An exposed cluster of phenylalanines beside a group of charged side chains poses two chemical problems at once: a binder has to shield the aromatic rings from water while leaving the neighbouring charges solvated or paired. The target, a protein adenylyltransferase, presented such a site, and the starting design was a helical minibinder of 76 residues.

Target sequence: MSDKAHIEVPQDEIASFCKKHHIRKLALFGSVLRDDFGPDSDVDVLVEFEPGHVPSFFRLFDIEDELSAILGLRVDLRTPEDLSRYFRQKVLSTAEVKYTA

Starting binder sequence: SLEEEYINRVAILAYEFAMAPRKEKRGYAEAVADMLRLNPSKETVKKIAKLLKGKSPMAVKLVLDAYEYVKEEMNQ

Predicted complex (target, then binder):
């Protein structure tokens, strides 16, 4: 039996984090939403940045590390542009939104 | 020439970044930054970006991001 990882998403910390990094939408997707999520699973997170505020890849790595520290788990941070067009539509339709600006 | 070999090496790493799985991308990005630290020349970076133009927008972005990243490090 695979345990579903039940992550705590601290609303106030997430809101502050998103405002700090100009994120207008943050959502969970992938295995964190399914029964095959386990203690060694990464947390797949989709973020949409405010127009004109898309960070460099190097800042994205820093932002990913910061979010990992907030959630206490390894985060795989993705943007819609990082996803293939087909996968993007599947992710957007099934993602669980945790923050909207 | 040594410059051409350097330019081609950086371009390959940037292209490998674009093709790599998500978990491996950070390593390639760091390798590109390391290469640019050896010769942080805007003119050379323009040549690298020109090689990648039309082939991989992601690789072009990485090279430009890495140059700015290295430049910011050098100013601290």
């Amino acid at each position: 039996m695979s345990d579903k990882a039940h992550i705590e998403v601290p609303q106030d910390e997430i809101a502050s984090f998103c405002k700090k990094h100009h994120i207008r939408k943050l959502a969970l997707f992938g295995s964190v939403l399914r029964d095959d999520f386990g203690p060694d699973s990464d947390v797949d997170v989709l973020v949409e940045f405010e127009p004109g505020h898309v960070p460099s890849f190097f800042r994205l790595f820093d932002i990913e590390d910061e979010l990992s520290a907030i959630l206490g788990l390894r985060v795989d941070l993705r943007t819609p542009e990082d996803l293939s067009r087909y996968f993007r539509q599947k992710v957007l339709s099934t993602a669980e939104v945790k923050y909207t600006a | 020439s040594l410059e051409e070999e350097y330019i081609n090496r950086v371009a390959i790493l940037a292209y490998e970044f674009a093709m790599a799985p998500r978990k491996e991308k950070r390593g390639y990005a760091e390798a590109v930054a390391d290469m640019l630290r050896l010769n942080p020349s805007k003119e050379t970076v323009k040549k690298i970006a020109k090689l990648l133009k039309g082939k991989s927008p992601m690789a072009v972005k990485l090279v430009l991001d890495a140059y700015e990243y290295v430049k910011e490090e050098m100013n601290q």

All structures and binding outcomes described here were predicted by computation, and none was measured.

In the starting model, binder Phe17 and a face of helix 4 met target Phe57 and Phe58. Binder helix 2 lay across target Phe58 and Phe61, and its Arg22, Lys23 and Arg26 reached toward target carboxylates. Each trial was made on, and compared with, the best design so far, called the baseline.

In the first trial, L62A and E72S rendered the binder far less potent in predicted binding. Binder Leu62 had rested against target Phe57 and Phe58, and binder Glu72 had paired with target Arg59. The variant could not be placed reliably, and either loss might have been responsible.

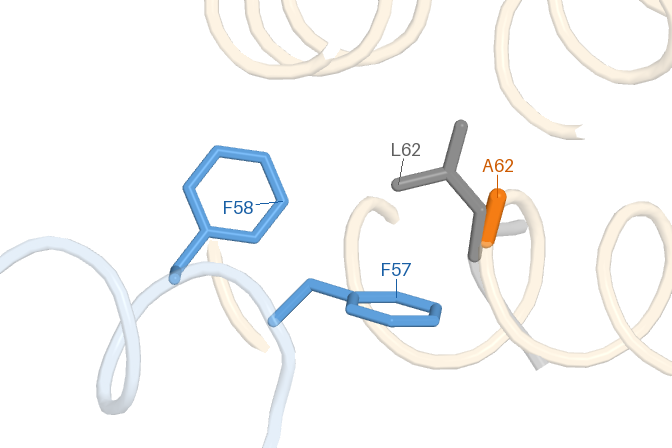
Binder substitution L62A is shown with the old side chain in gray, the new one in orange, and target Phe57 and Phe58 in blue. In every panel, a dashed line is a polar contact in that particular model; only those that persist from model to model count as bonds in the text.

The sequence containing R22Q and R26V was predicted to bind much more loosely. Both binder arginines had formed salt bridges with target Glu64, and Arg26 also with target Asp65. No dependable complex emerged, plausibly because neutral side chains left this acidic patch without a countercharge.

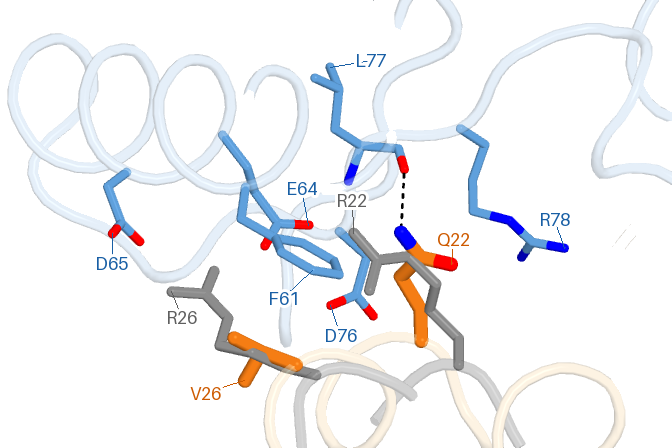
R22Q and R26V are shown with target Phe61, Glu64, Asp65, Asp76, Leu77 and Arg78.

R22K and D65W, placed in the baseline, seemed strongly unfavorable to modelled binding. Lysine preserved the charge at binder position 22, whereas tryptophan replaced a small residue that had hydrogen-bonded to the backbone of target Phe57. The latter was the more drastic change, but without a credible structure the cause remained open.

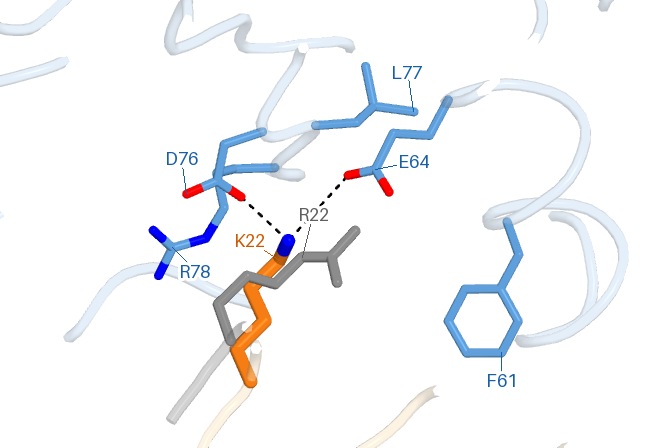
R22K is shown near target Phe61, Glu64, Asp76, Leu77 and Arg78.

With F17L and K25R, the binder's predicted grip was far worse. Binder Leu17 only grazed target Phe57, against which the original ring had rested, and binder Arg25 now leaned on that residue. Binder Arg22 and Lys23 lost their salt bridges, and Met58 lost its contact. New interactions of binder Tyr69 with target Arg59 and Asp62 evidently did not compensate.

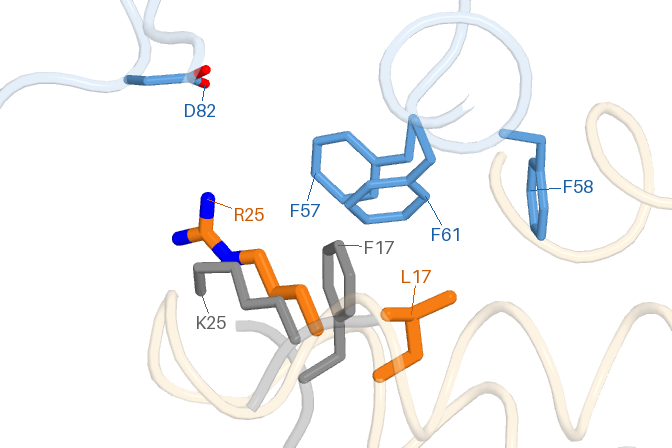
F17L and K25R are shown with target Phe57, Phe58, Phe61 and Asp82.

Had K23Y and D65L been adopted, the target would have been held much more weakly, according to the prediction. The pair removed the side chains that formed a salt bridge to target Asp42 and a hydrogen bond to the backbone of target Phe57. Hydrophobic bulk was apparently a poor exchange, although no reliable arrangement was found.

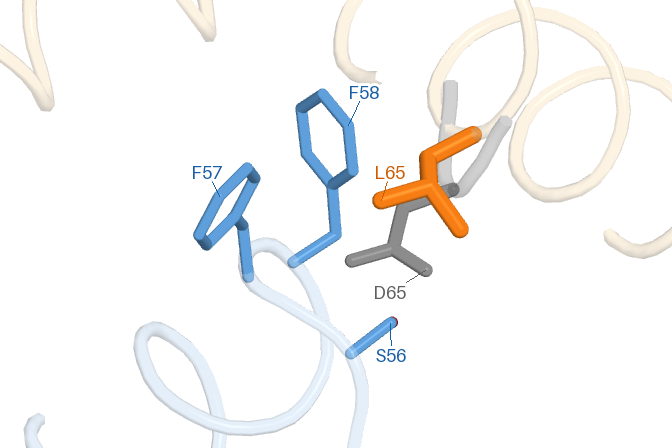
Binder D65L is shown beside target Ser56, Phe57 and Phe58.

E30Y and K61R rendered the binder more potent in predicted binding, and this variant became the baseline. Binder Glu30 had made no steady contact, but Tyr30 lay against target Phe58 and Phe61. Binder Arg61, like the lysine before it, touched target Phe57 and hydrogen-bonded to the backbone of target Pro55. Added aromatic packing was the likelier explanation, though the trial did not isolate it.

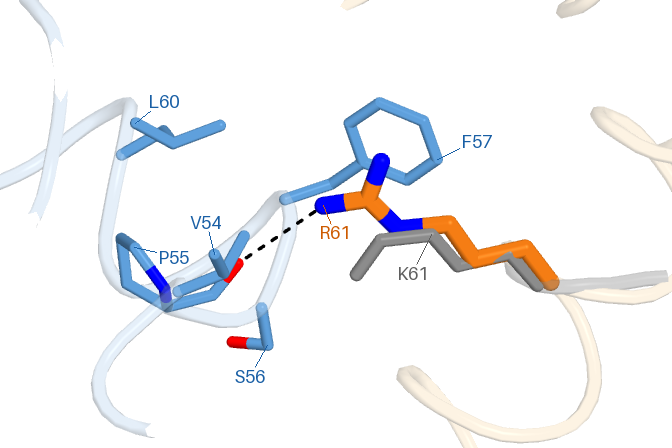
K61R is shown with target Val54, Pro55, Ser56, Phe57 and Leu60.

The sequence containing M19Q and S41E bound with essentially unchanged computed tightness and was not retained. Neither binder position, one in helix 1 and the other in a loop, engaged the target steadily before or after substitution.

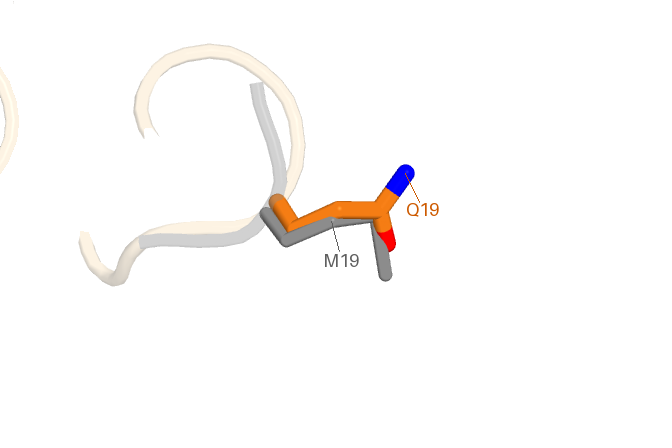
M19Q is shown, with no target residue near enough to be drawn.

R26Y and D65L appeared highly unfavorable to predicted binding. Binder Arg26 had paired with target Glu64 and Asp65 while touching target Phe61 and hydrogen-bonding to its backbone. Tyrosine could not supply the charge, nor could leucine replace the bond from binder Asp65 to target Phe57. These losses probably explained why no convincing complex was obtained.

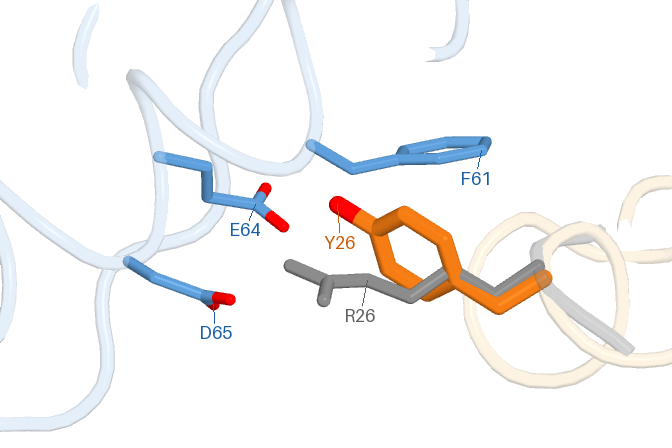
R26Y is shown near target Phe61, Glu64 and Asp65, with the variant superimposed on the earlier design's pose.

With F17M and Y69F, the modelled grip was about the same, so the baseline stood. Binder Met17 still met target Phe57, and binder Phe69 still met target Phe58. This suggested that neither a ring at position 17 nor a hydroxyl at position 69 was essential.

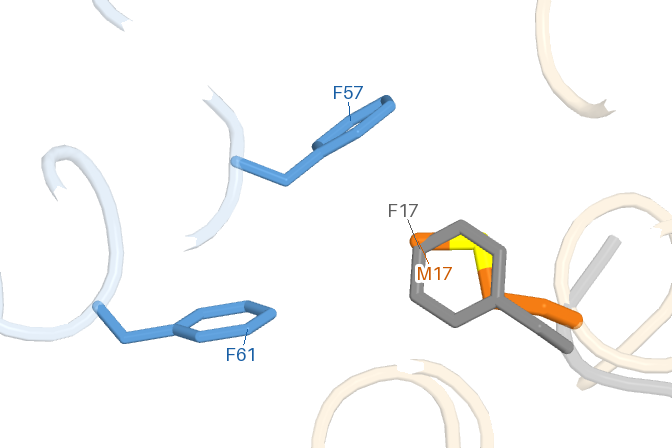
F17M is shown beside target Phe57 and Phe61.

Adopting Y30K and E68D was predicted to leave the target more weakly held. Binder Lys30 lost the tyrosine's contacts with target Phe58 and Phe61, while binder position 68 had no steady partner in either form. Because binder Arg61 was still present, the result strengthened the inference that Tyr30 mattered.

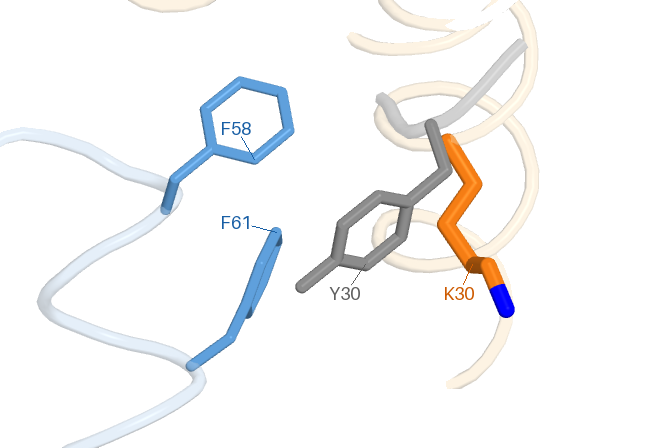
Y30K is shown beside target Phe58 and Phe61.

F17Y and R26A rendered the binder far less potent in computed binding. Binder Tyr17 kept the contact with target Phe57, and binder Ala26 still touched target Phe61, but the backbone hydrogen bond and the salt bridges to target Glu64 and Asp65 were gone. The arginine's polar interactions therefore seemed important, although a cost from Tyr17 could not be excluded.

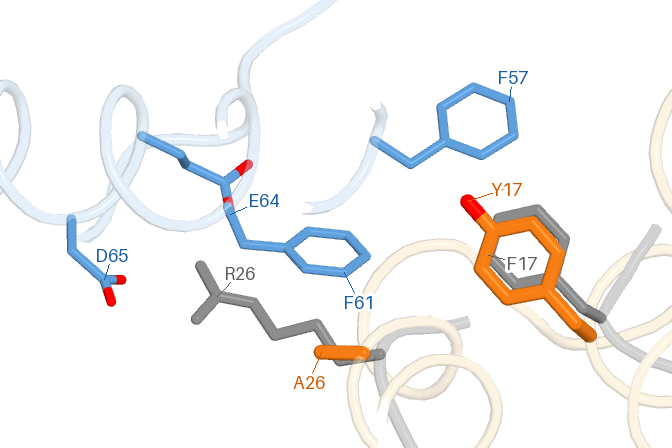
R26A and F17Y are shown with target Phe57, Phe61, Glu64 and Asp65.

The sequence containing Y6L and N39R was expected to bind about as tightly as the baseline, which was kept. Removing a ring from helix 1 and adding a charge to a loop presumably mattered little because neither position made lasting contact with the target.

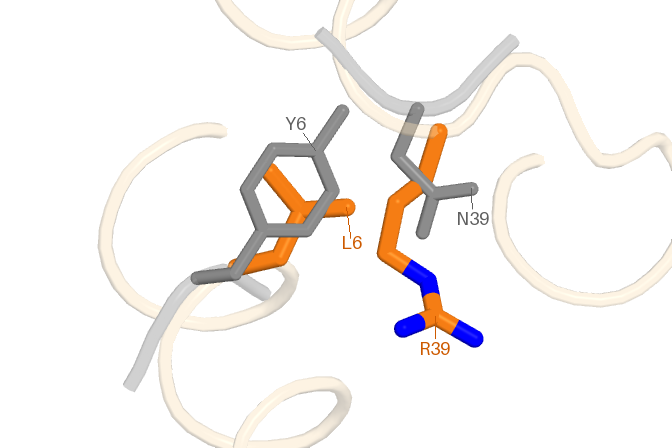
Y6L and N39R are shown, with no target residue within drawing range.

F17V and A29V seemed very unfavorable to modelled binding. Binder Phe17 had reached target Phe57, and binder Ala29 had fitted against target Phe58 and Phe61. Valine may have been too short for the first site or too bulky for the second, but there was no trustworthy structure to decide the matter.

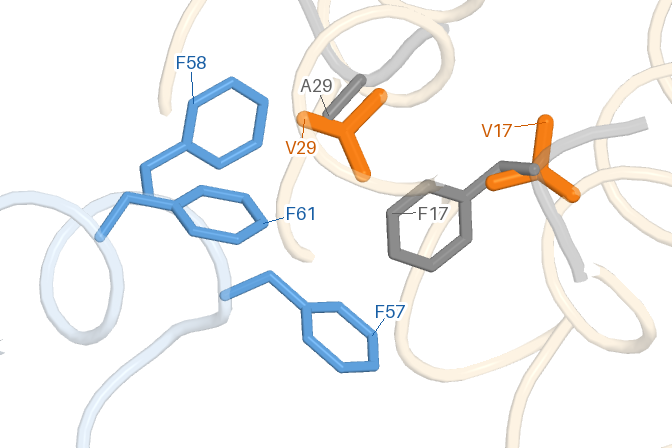
A29V and F17V are shown with target Phe57, Phe58 and Phe61.

With R22T and Y69R, the binder was predicted to grip about as well as before, and the baseline was unchanged. Binder Thr22 gave up salt bridges to target Glu64 and Asp76 and a hydrogen bond to the backbone of target Leu77, resting simply against target Asp76 and Arg78. Relief of repulsion from that target arginine may have offset the losses. Binder Arg69 maintained the contact with target Phe58.

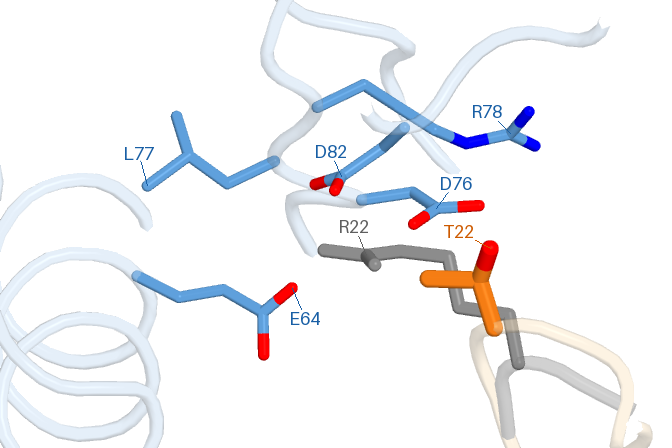
R22T is shown among target Glu64, Asp76, Leu77, Arg78 and Asp82.

Had K23N and L62H been adopted, the predicted hold would have been much weaker. Binder Asn23 lost the salt bridge to target Asp42, and binder His62 touched target Phe58 but no longer Phe57. Binder Arg61 also lost its packing against target Phe57, and binder Asp65 its links to target Phe57 and Phe58. A polar ring in this hydrophobic spot may have disturbed the seating of helix 4.

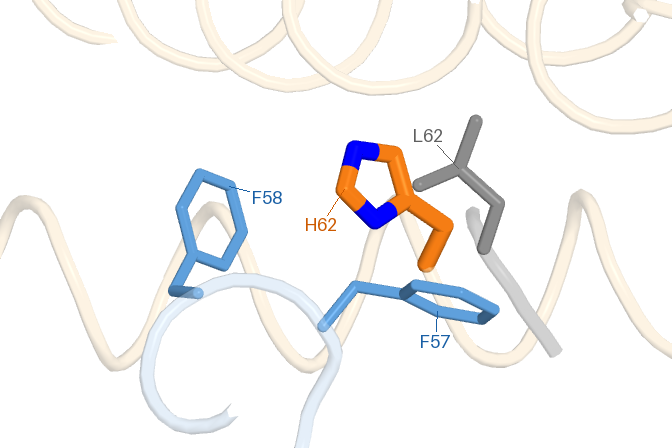
L62H is shown beside target Phe57 and Phe58.

A29N and D65P rendered the binder far less potent in predicted binding, and its placement became uncertain. Asparagine put a larger, polar group where alanine had met target Phe58 and Phe61. Proline removed the carboxylate that bonded to the backbone of target Phe57 and may also have distorted helix 4.

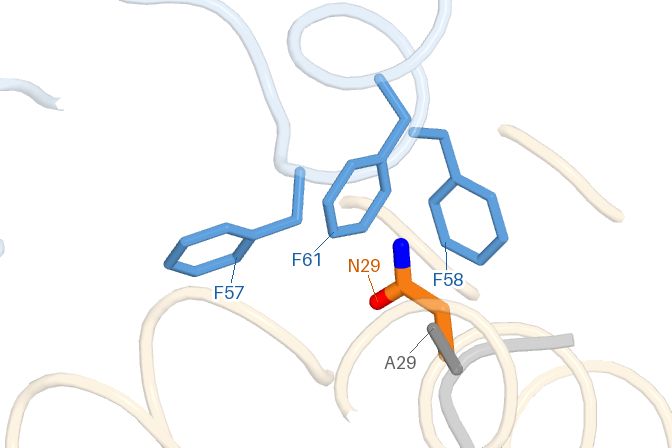
A29N is shown with target Phe57, Phe58 and Phe61.

The sequence containing L2M and V45A bound with about the same modelled tightness and was set aside. These binder positions, in helices 1 and 3, had no persistent target contact with either pair of side chains.

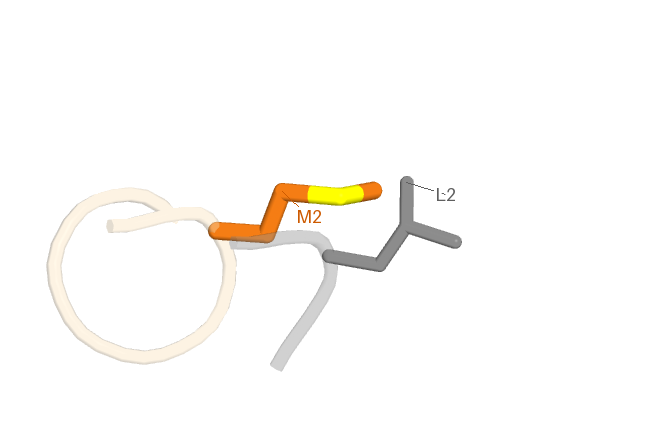
L2M is shown, with no target residue close enough to appear.

R22H and Y69H, placed in the baseline, seemed favorable to predicted binding, and both were carried forward. Binder His22 hydrogen-bonded to target Glu64 and Arg78 and lay against target Asp76 and Arg78. Being largely neutral, histidine plausibly avoided the repulsion felt by arginine while making bonds that threonine had lacked. Binder His69 retained the contact with target Phe58, and its share of the gain could not be separated.

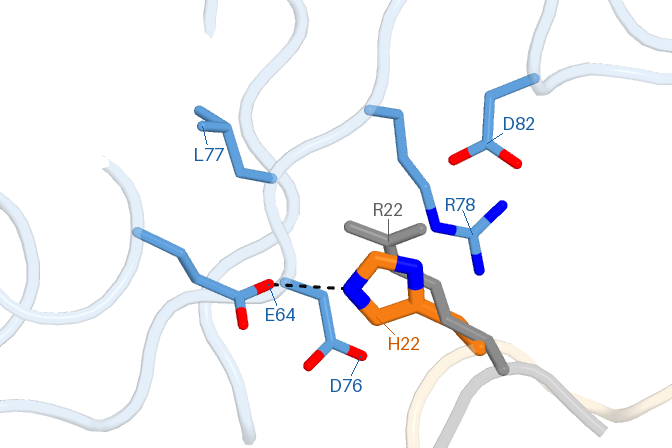
R22H is shown among target Glu64, Asp76, Leu77, Arg78 and Asp82.

The best design overall thus carried R22H, E30Y, K61R and Y69H. It was predicted to bind better than the starting design, and its interface was modelled with confidence.

Final binder sequence: SLEEEYINRVAILAYEFAMAPHKEKRGYAYAVADMLRLNPSKETVKKIAKLLKGKSPMAVRLVLDAYEHVKEEMNQ

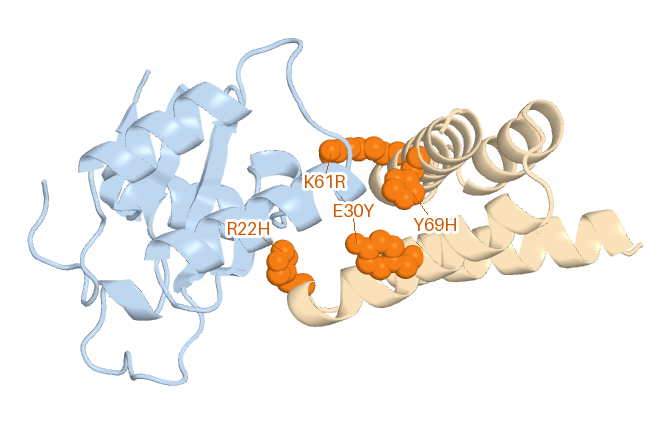
The whole final complex is shown with the target in pale blue, the binder in pale orange, and the side chains that differ from the start as orange spheres.

The predictions favored a close, largely hydrophobic cover over target Phe57, Phe58 and Phe61. On the binder, this meant leucine at position 62, tyrosine at 30, and phenylalanine or methionine at 17, supported by Met58 and the small alanines at 29, 33 and 66. Position 69 was more permissive, since tyrosine, phenylalanine, arginine and histidine all reached target Phe58.

Around that core, they favored specific polar partners: binder Arg26 for target Glu64 and Asp65, binder Asp65 for the backbone of target Phe57, and arginine or lysine at binder position 61 for the backbone of target Pro55. Binder position 22, which faced charges of both signs, did not need a positive charge, and the best design held a hydrogen-bonding histidine there.

Because substitutions came in pairs, these assignments remained inferences. With that caution, the changes to avoid in the binder were removing the charge of Arg26, replacing Asp65 with a bulky hydrophobic residue or proline, making Leu62 small or polar, enlarging Ala29, giving up the ring of Tyr30, and placing a branched aliphatic residue at position 17.